The target is ribose 5-phosphate isomerase B from Candidate Phyla bacteria, possibly a single domain of it: MLYLGADHRGFALKESLKRYLAKQGVAFEDLGAASLVPGDDYVDYGLAVAKAVANDPEAHKGVLICGSGIGMSIVANKIKGARAALVTELRQAVAARTDDDSNVLVLEADATTPDRGIEIAEKWLNTSFSGAESHQRRLDKIKELEEGSFC

The starting design is an 88-residue minibinder: GEEYSLLDLLELVEEYSFKVKTPELAKIFNIFANILEYAKTKNKKVITRKEFLEYYKEFEYDVDNFDKYFDIFIKYFKEYLKEKKKKQ

Computed backbone of the complex, before any changes:
Amino acid sequence: MLYLGADHRGFALKESLKRYLAKQGVAFEDLGAASLVPGDDYVDYGLAVAKAVANDPEAHKGVLICGSGIGMSIVANKIKGARAALVTELRQAVAARTDDDSNVLVLEADATTPDRGIEIAEKWLNTSFSGAESHQRRLDKIKELEEGSFC
Amino acid sequence: GEEYSLLDLLELVEEYSFKVKTPELAKIFNIFANILEYAKTKNKKVITRKEFLEYYKEFEYDVDNFDKYFDIFIKYFKEYLKEKKKKQ
């Protein structure tokens, strides 16, 4: 399942992405905001999407959007099993998938046109994880960190 | 002051998304796209400069940039209206 979330600054881009996904027949669930709420907190939507993705990190994906993308990246990456990548370029969309098996895409609404955001999301969604031994080995180390081996 | 059609402004944003090439212009269009979507949720048909500023503040955008960004955005809108009128 694909989950979407955005605060007030990312709202318009999220709605543009939803229209695109609907036209392409891609199923998604919008975890908010459902309507525009000026001054809402990205933390609420970031947490909701990251938890939903973490319920099945191999099958679920998410897209999170805020002004700079930095806050959404921070929040999502605190949830075990979520691997969030802030992407501003197409090369990064590919690398986030092939190298790091990112399951949460983060977009920067303040500098990303709807057309560009859709292009990044399309590329990210349609790129597979490489499966390379070195890539999987690094993911395994991240999983060990999440399991509390570091404290 | 001057009233701007919400439908025409939303059309501008949709039609010009592919022509926005610089990061600053992308920021300007995203800001006003968010404001227009908010105005749409309030069932408005027109929006004024004063209302744009009020919503700009509600979104906590930097008000020091409002006059510059609004003037740029409205310049594109007026150009859009001229082109639309020519095609009629």

The site on the target combines helical residues (H8, R9, F11, A12, E15, S16, R19, P114 and D115) with loop residues (S35, L36, P38 and A109 through T113). The starting design has no reliable pose against it. Every structure and binding effect described here is a computational prediction, not a measurement.

## Step 1: Position 27

The first mutation is K to L at position 27, in the binder's second helix, where the uncertain pose leaves the lysine's contacts unknown. It is predicted to be tolerated, with no real gain, and the starting design remains the running best. The leucine rests against target D110, an acidic partner that probably offers a greasy side chain little.

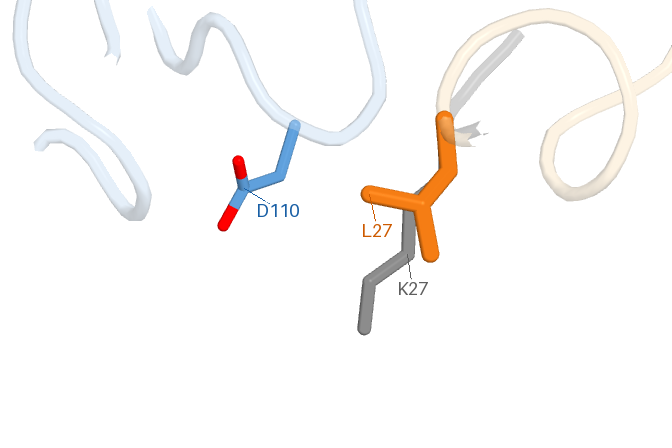
K27L beside target D110, with the old side chain in gray, the new one in orange and target residues in blue. Dashes in these pictures mark polar contacts in a single prediction; the text counts only contacts that most of the models share.

## Step 2: Position 41

Farther along helix 2 comes T to Q at position 41, again with no known contacts for the old residue. The design ranks better and becomes the running best. Q41 lies against target L36 and hydrogen bonds to its backbone. Glutamine's extra length likely lets a polar group reach this loop.

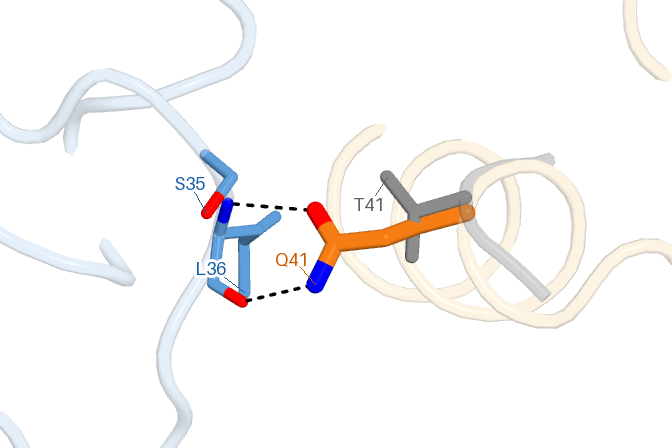
T41Q with target S35 and L36.

## Step 3: Position 26

A to Y at position 26 replaces a small helix 2 residue that sits against target A111. The mutation is computed to be unfavorable and is dropped. The binder no longer settles into a clear pose, perhaps because an aromatic ring cannot fit so close to the target loop.

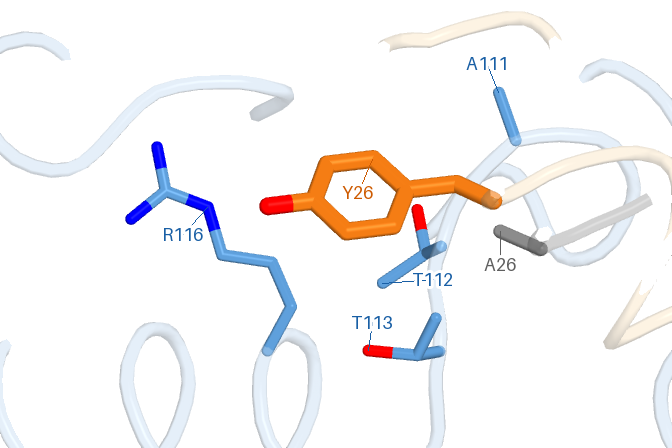
A26Y with target A111, T112, T113 and R116.

## Step 4: Positions 37, 38 and 59

This step combines E to Y at position 37, Y to L at position 38 and, in helix 3, F to L at position 59. Beforehand, E37 touches target F11, Y38 touches target L36 and P38, and F59 touches target H8, L36 and P38.

The trio scores far above the running best and is carried forward. Y37 spreads across target F11, A12 and E15 and hydrogen bonds to R19, while both leucines meet target P38. Binder E14 also gains packing against target R19. A ring with a polar tip plausibly suits this mixed surface, though no mutation can be credited alone.

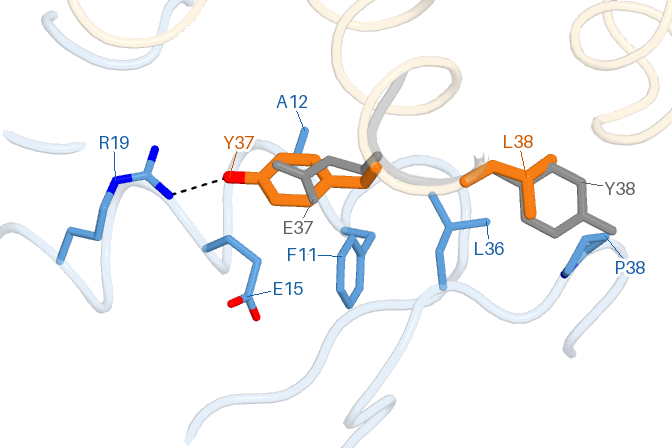
E37Y and Y38L with target F11, A12, E15, R19, L36 and P38.

## Step 5: Positions 33, 58 and 60

Next are A to V at position 33, E to R at position 58 and E to D at position 60. A33 grazes target A12, E58 leans on target P38, and the backbone of loop residue E60 hydrogen bonds to target R9.

The combination ranks worse and is set aside. V33 makes fuller contact with A12, R58 only brushes P38, and D60 keeps the backbone bond. Elsewhere, binder E14 loses its salt bridge to target R19 and binder S17 its hydrogen bond to target D115, which may outweigh any added packing.

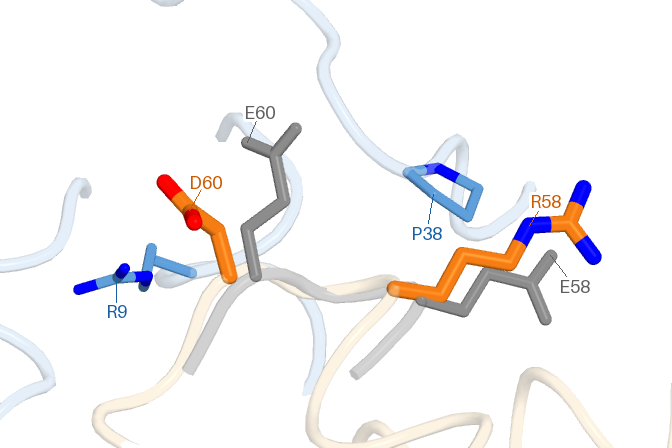
E60D and E58R with target R9 and P38.

## Step 6: Position 34

N to D at position 34 alters a helix 2 residue that touches target L36 and hydrogen bonds to the backbone of target H8, R9 and A12. It is predicted to be severely damaging, so asparagine stays. D34 retains the L36 contact but bonds only to A12. Aspartate has nearly the same shape, so the likely problem is a negative charge, unable to donate hydrogen bonds, held close to backbone oxygens.

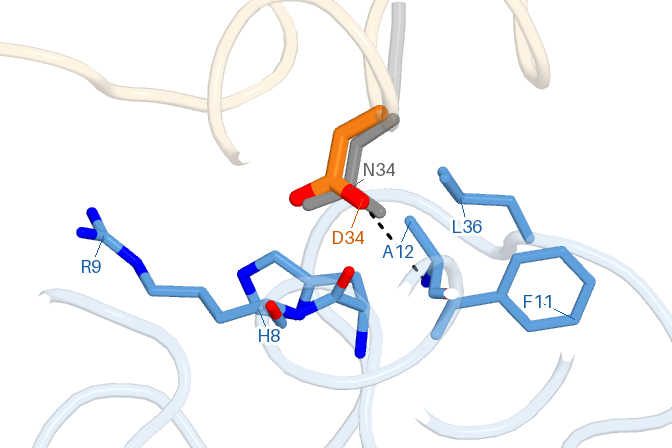
N34D with target H8, R9, F11, A12 and L36.

## Step 7: Positions 26 and 27

A to I at position 26 is paired with K to L at position 27. Here the alanine touches target A111 and T113, and the lysine only skims target D110.

The pair scores about level with the running best and is not adopted. I26 adds target T112, and L27 packs against D110 with a backbone-to-backbone hydrogen bond. Binder V20 loses target T113, however, and binder E14 loses packing on target R19, so gains and losses may cancel.

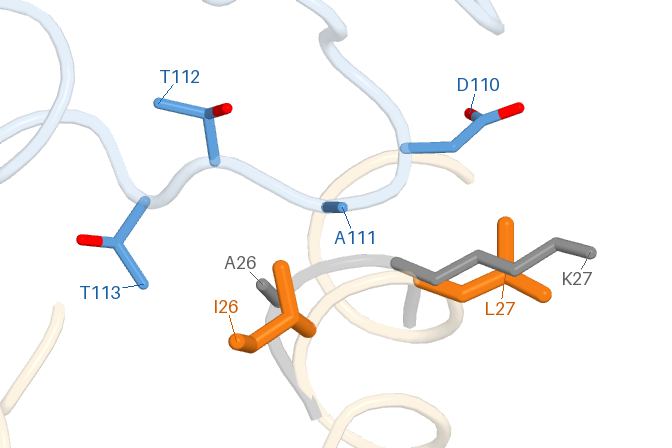
A26I and K27L with target D110, A111, T112 and T113.

## Step 8: Positions 13, 37 and 41

The mutations are V to D at position 13, Y to E at position 37 and Q to L at position 41. V13, in helix 1, scarcely reaches target P114. Y37 spans target F11, A12, E15 and R19, and Q41 meets target S35 and L36, bonding to the latter's backbone.

This design scores below the running best and is discarded. D13 has no lasting contact, E37 keeps only F11 and A12, and L41 barely reaches its loop. Binder E14 also loses its salt bridge. The missing polar links are a plausible cause, though their shares cannot be separated.

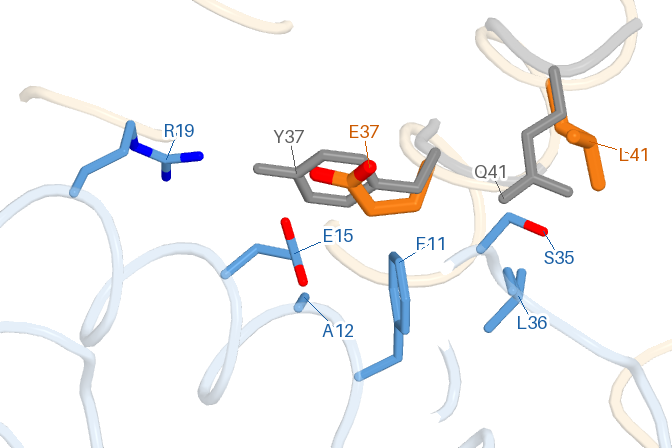
Y37E and Q41L with target F11, A12, E15, R19, S35 and L36.

## Step 9: Positions 33, 38 and 60

A to V at position 33 comes with L to T at position 38 and E to V at position 60. The old residues, in order, graze target A12, rest on target P38 and make a backbone hydrogen bond to target R9.

The set is computed to be strongly unfavorable and is not kept. No dependable pose remains, so there are no contacts to explain the result. Threonine and valine both favor helices less than the residues they replace at 33 and 38, which could contribute.

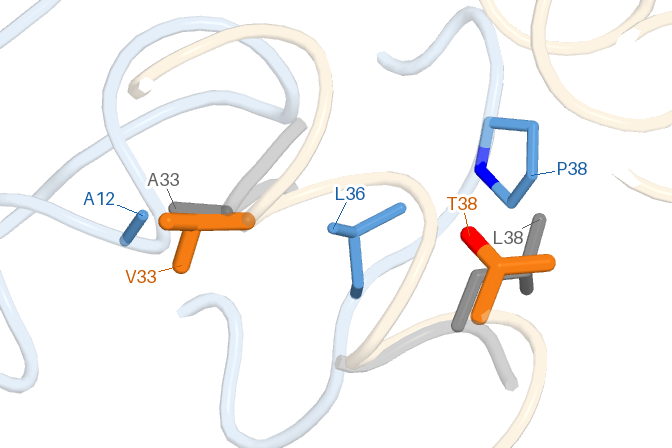
L38T and A33V with target A12, L36 and P38.

## Step 10: Position 14

E to D at position 14 shortens a helix 1 residue that packs against target R19 and forms a salt bridge with it. The mutation is predicted to be tolerated, leaving the running best unchanged. D14 gives up the packing but holds the salt bridge, suggesting that charge matters more than length here.

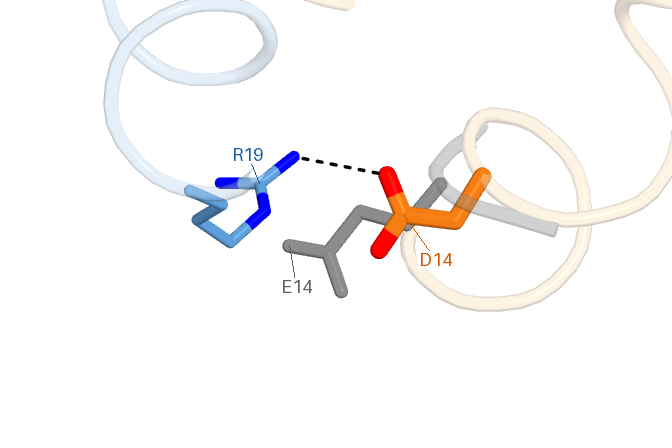
E14D with target R19.

## Step 11: Positions 25 and 58

L to N at position 25 joins E to M at position 58. L25 has no steady contact with the target, while E58 lies against target P38.

Together they are predicted to be advantageous, and both enter the running best. N25 is also out of contact, M58 only brushes P38, and binder L38 loses its packing there. Binder S17 gains contact with target T113 and a bond to the D115 backbone. The mutated residues' own contacts do not explain the gain.

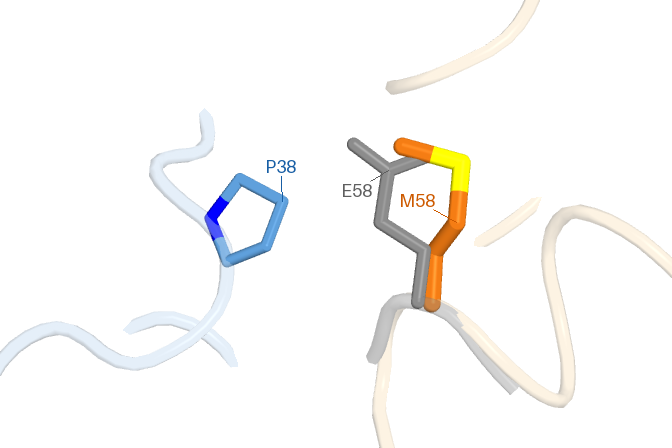
E58M with target P38.

## Step 12: Positions 7, 34 and 82

This step makes L to E at position 7, N to Q at position 34 and K to E at position 82. L7 in helix 1 and K82 in helix 4 have no stable target contacts. N34 touches target L36 and bonds to the backbone of target H8, R9 and A12.

The design ranks better, and all three mutations are kept. Neither glutamate engages the target, and Q34 packs against R9 and L36 without the old hydrogen bonds. Binder N30 gains a bond to target D110, F18 meets target D115, and Y37 reaches target L36. Those backbone bonds therefore seem dispensable, but the benefit cannot be assigned to one mutation.

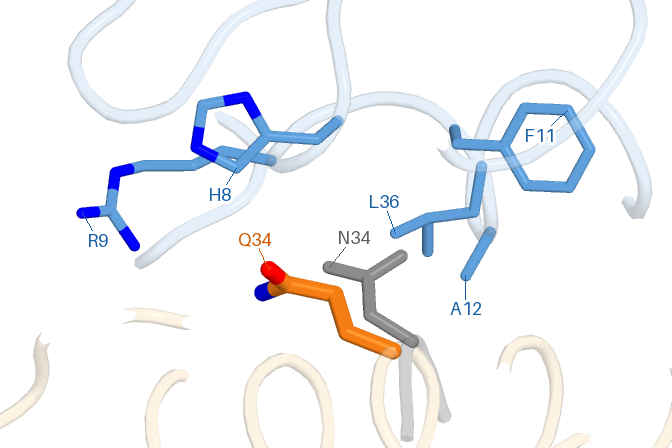
N34Q with target H8, R9, F11, A12 and L36.

## Step 13: Positions 17, 20 and 34

S to Y at position 17 is combined with V to L at position 20 and Q to G at position 34. S17 touches target T113 and P114 and hydrogen bonds to D115. V20, in a loop, sits on target T113, and Q34 on target R9 and L36.

The result is computed to be unfavorable and goes no further. Y17 merely packs against D115, L20 hardly reaches T113, and G34 only grazes target A12 and L36. Binder Y37 and L38 lose target L36 too, so the fit appears looser along both helices.

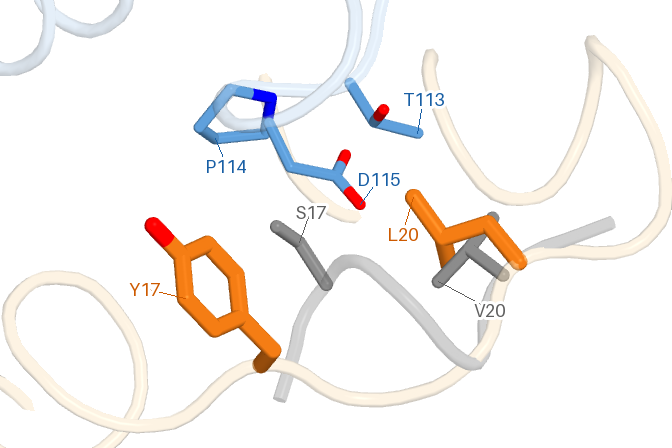
S17Y and V20L with target T113, P114 and D115.

## Step 14: Positions 30 and 41

N to E at position 30 accompanies Q to I at position 41. N30 touches target A109 and hydrogen bonds to target D110 and the R9 backbone. Q41 holds target S35 and L36.

The pair ranks far worse and is dropped, with no convincing pose left. Glutamate would put a negative charge beside D110, and isoleucine's side chain cannot bond to the L36 backbone. Either could be responsible.

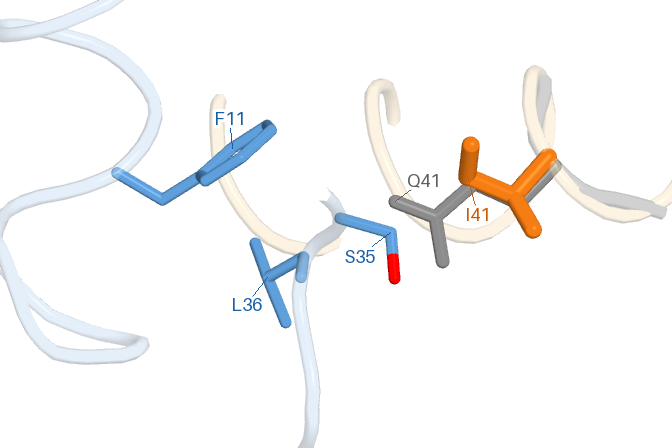
Q41I laid onto the earlier design's pose, with target F11, S35 and L36.

## Step 15: Positions 18, 26 and 34

Here the mutations are F to A at position 18, A to I at position 26 and Q to N at position 34. The old residues touch target D115, target A111, and target R9 and L36, respectively.

This variant scores below the running best, which stands. A18 still meets D115, I26 covers A111 through T113, and N34 recovers its backbone bonds. Meanwhile binder E14, V20 and Y37 lose links to target S16, T113 and L36, respectively. Richer local contacts may come at the expense of the wider fit.

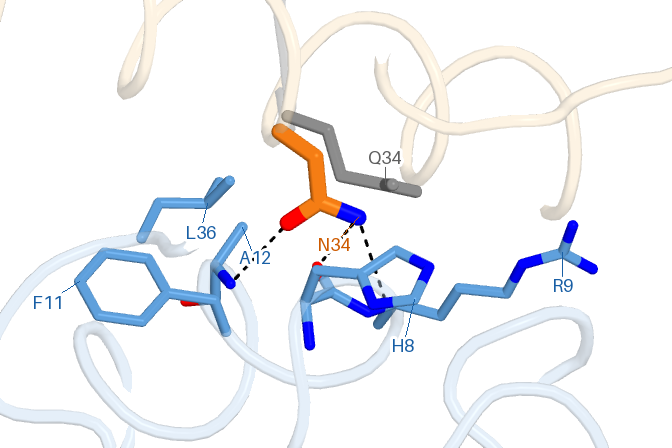
Q34N with target H8, R9, F11, A12 and L36.

## Step 16: Positions 18 and 27

F to A at position 18 now comes with K to L at position 27. F18 rests on target D115 and K27 on target D110.

The pair is predicted to be damaging and is left behind. A18 barely reaches D115, L27 packs and makes a backbone bond with D110, and binder E14 loses its bond to target S16. Losing the ring is the likelier cause, since the leucine was neutral earlier, although in different backgrounds.

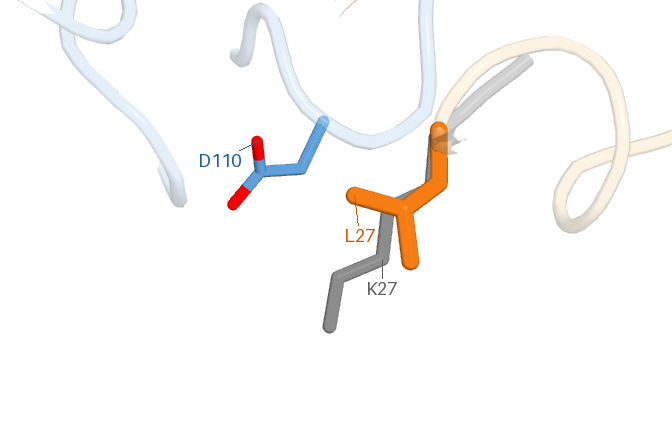
K27L with target D110.

## Step 17: Positions 18 and 26

F to Y at position 18 and A to N at position 26 add polar groups to residues touching target D115 and A111, respectively.

The design scores far below the running best and is not retained. Y18 only skims D115, N26 stays against A111, and binder V20 loses target T113. Polar groups enclosed without partners could be costly, but these modest contact changes do not explain so large a drop.

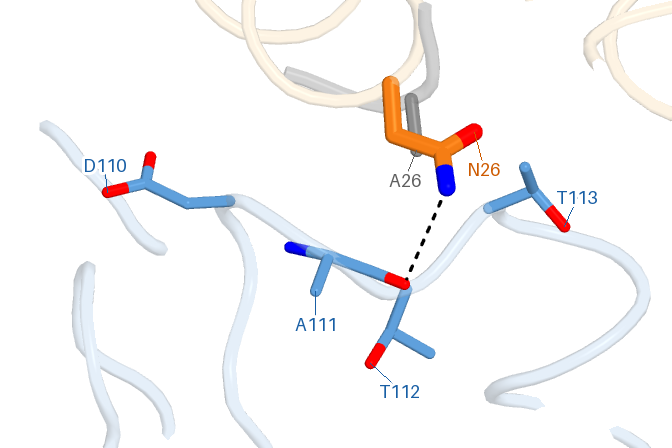
A26N with target D110, A111, T112 and T113.

## The overall best

The best design comes from step 12 and carries the mutations of steps 2, 4, 11 and 12. It ranks far better than the start and has a confident predicted interface.

Its sequence is: GEEYSLEDLLELVEEYSFKVKTPENAKIFNIFAQILYLAKQKNKKVITRKEFLEYYKMLEYDVDNFDKYFDIFIKYFKEYLEEKKKKQ

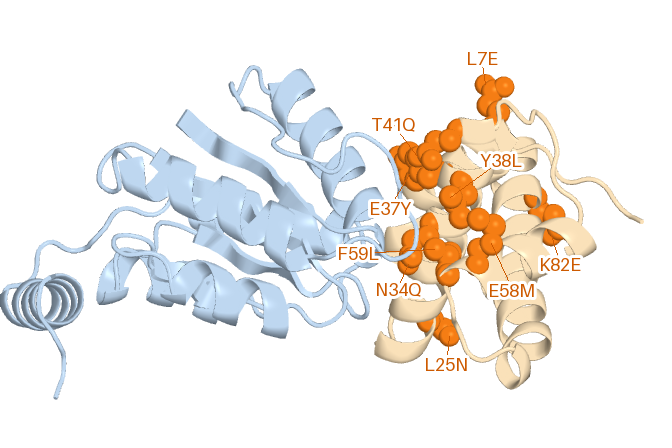
The final complex, with the target in pale blue, the binder in pale orange and side chains that differ from the start as orange spheres.

## What this target wants

The predictions favor an interface built around binder helix 2. Position 41 suits glutamine, which reaches the target L36 backbone, and position 30 suits a neutral amide beside target D110. Position 34 suits an amide too, with glutamine in the best design. Tyrosine at 37 covers target F11, A12 and E15 and bonds to R19, while leucines at 38 and 59 meet target P38. Much of this evidence comes from grouped mutations.

From helix 1 and the following loop, the models favor an acid at 14 facing target R19, a small hydrogen-bonding residue at 17, phenylalanine at 18 against target D115, and valine at 20 on target T113. Alanine suffices at 26, and leucine offers no predicted advantage over lysine at 27.

The clearest things to avoid are aspartate at 34 and tyrosine at 26, each computed to be unfavorable alone. An acid at 30, a purely hydrophobic residue at 41 and replacements for F18 are also suspect, though they appear only in combinations.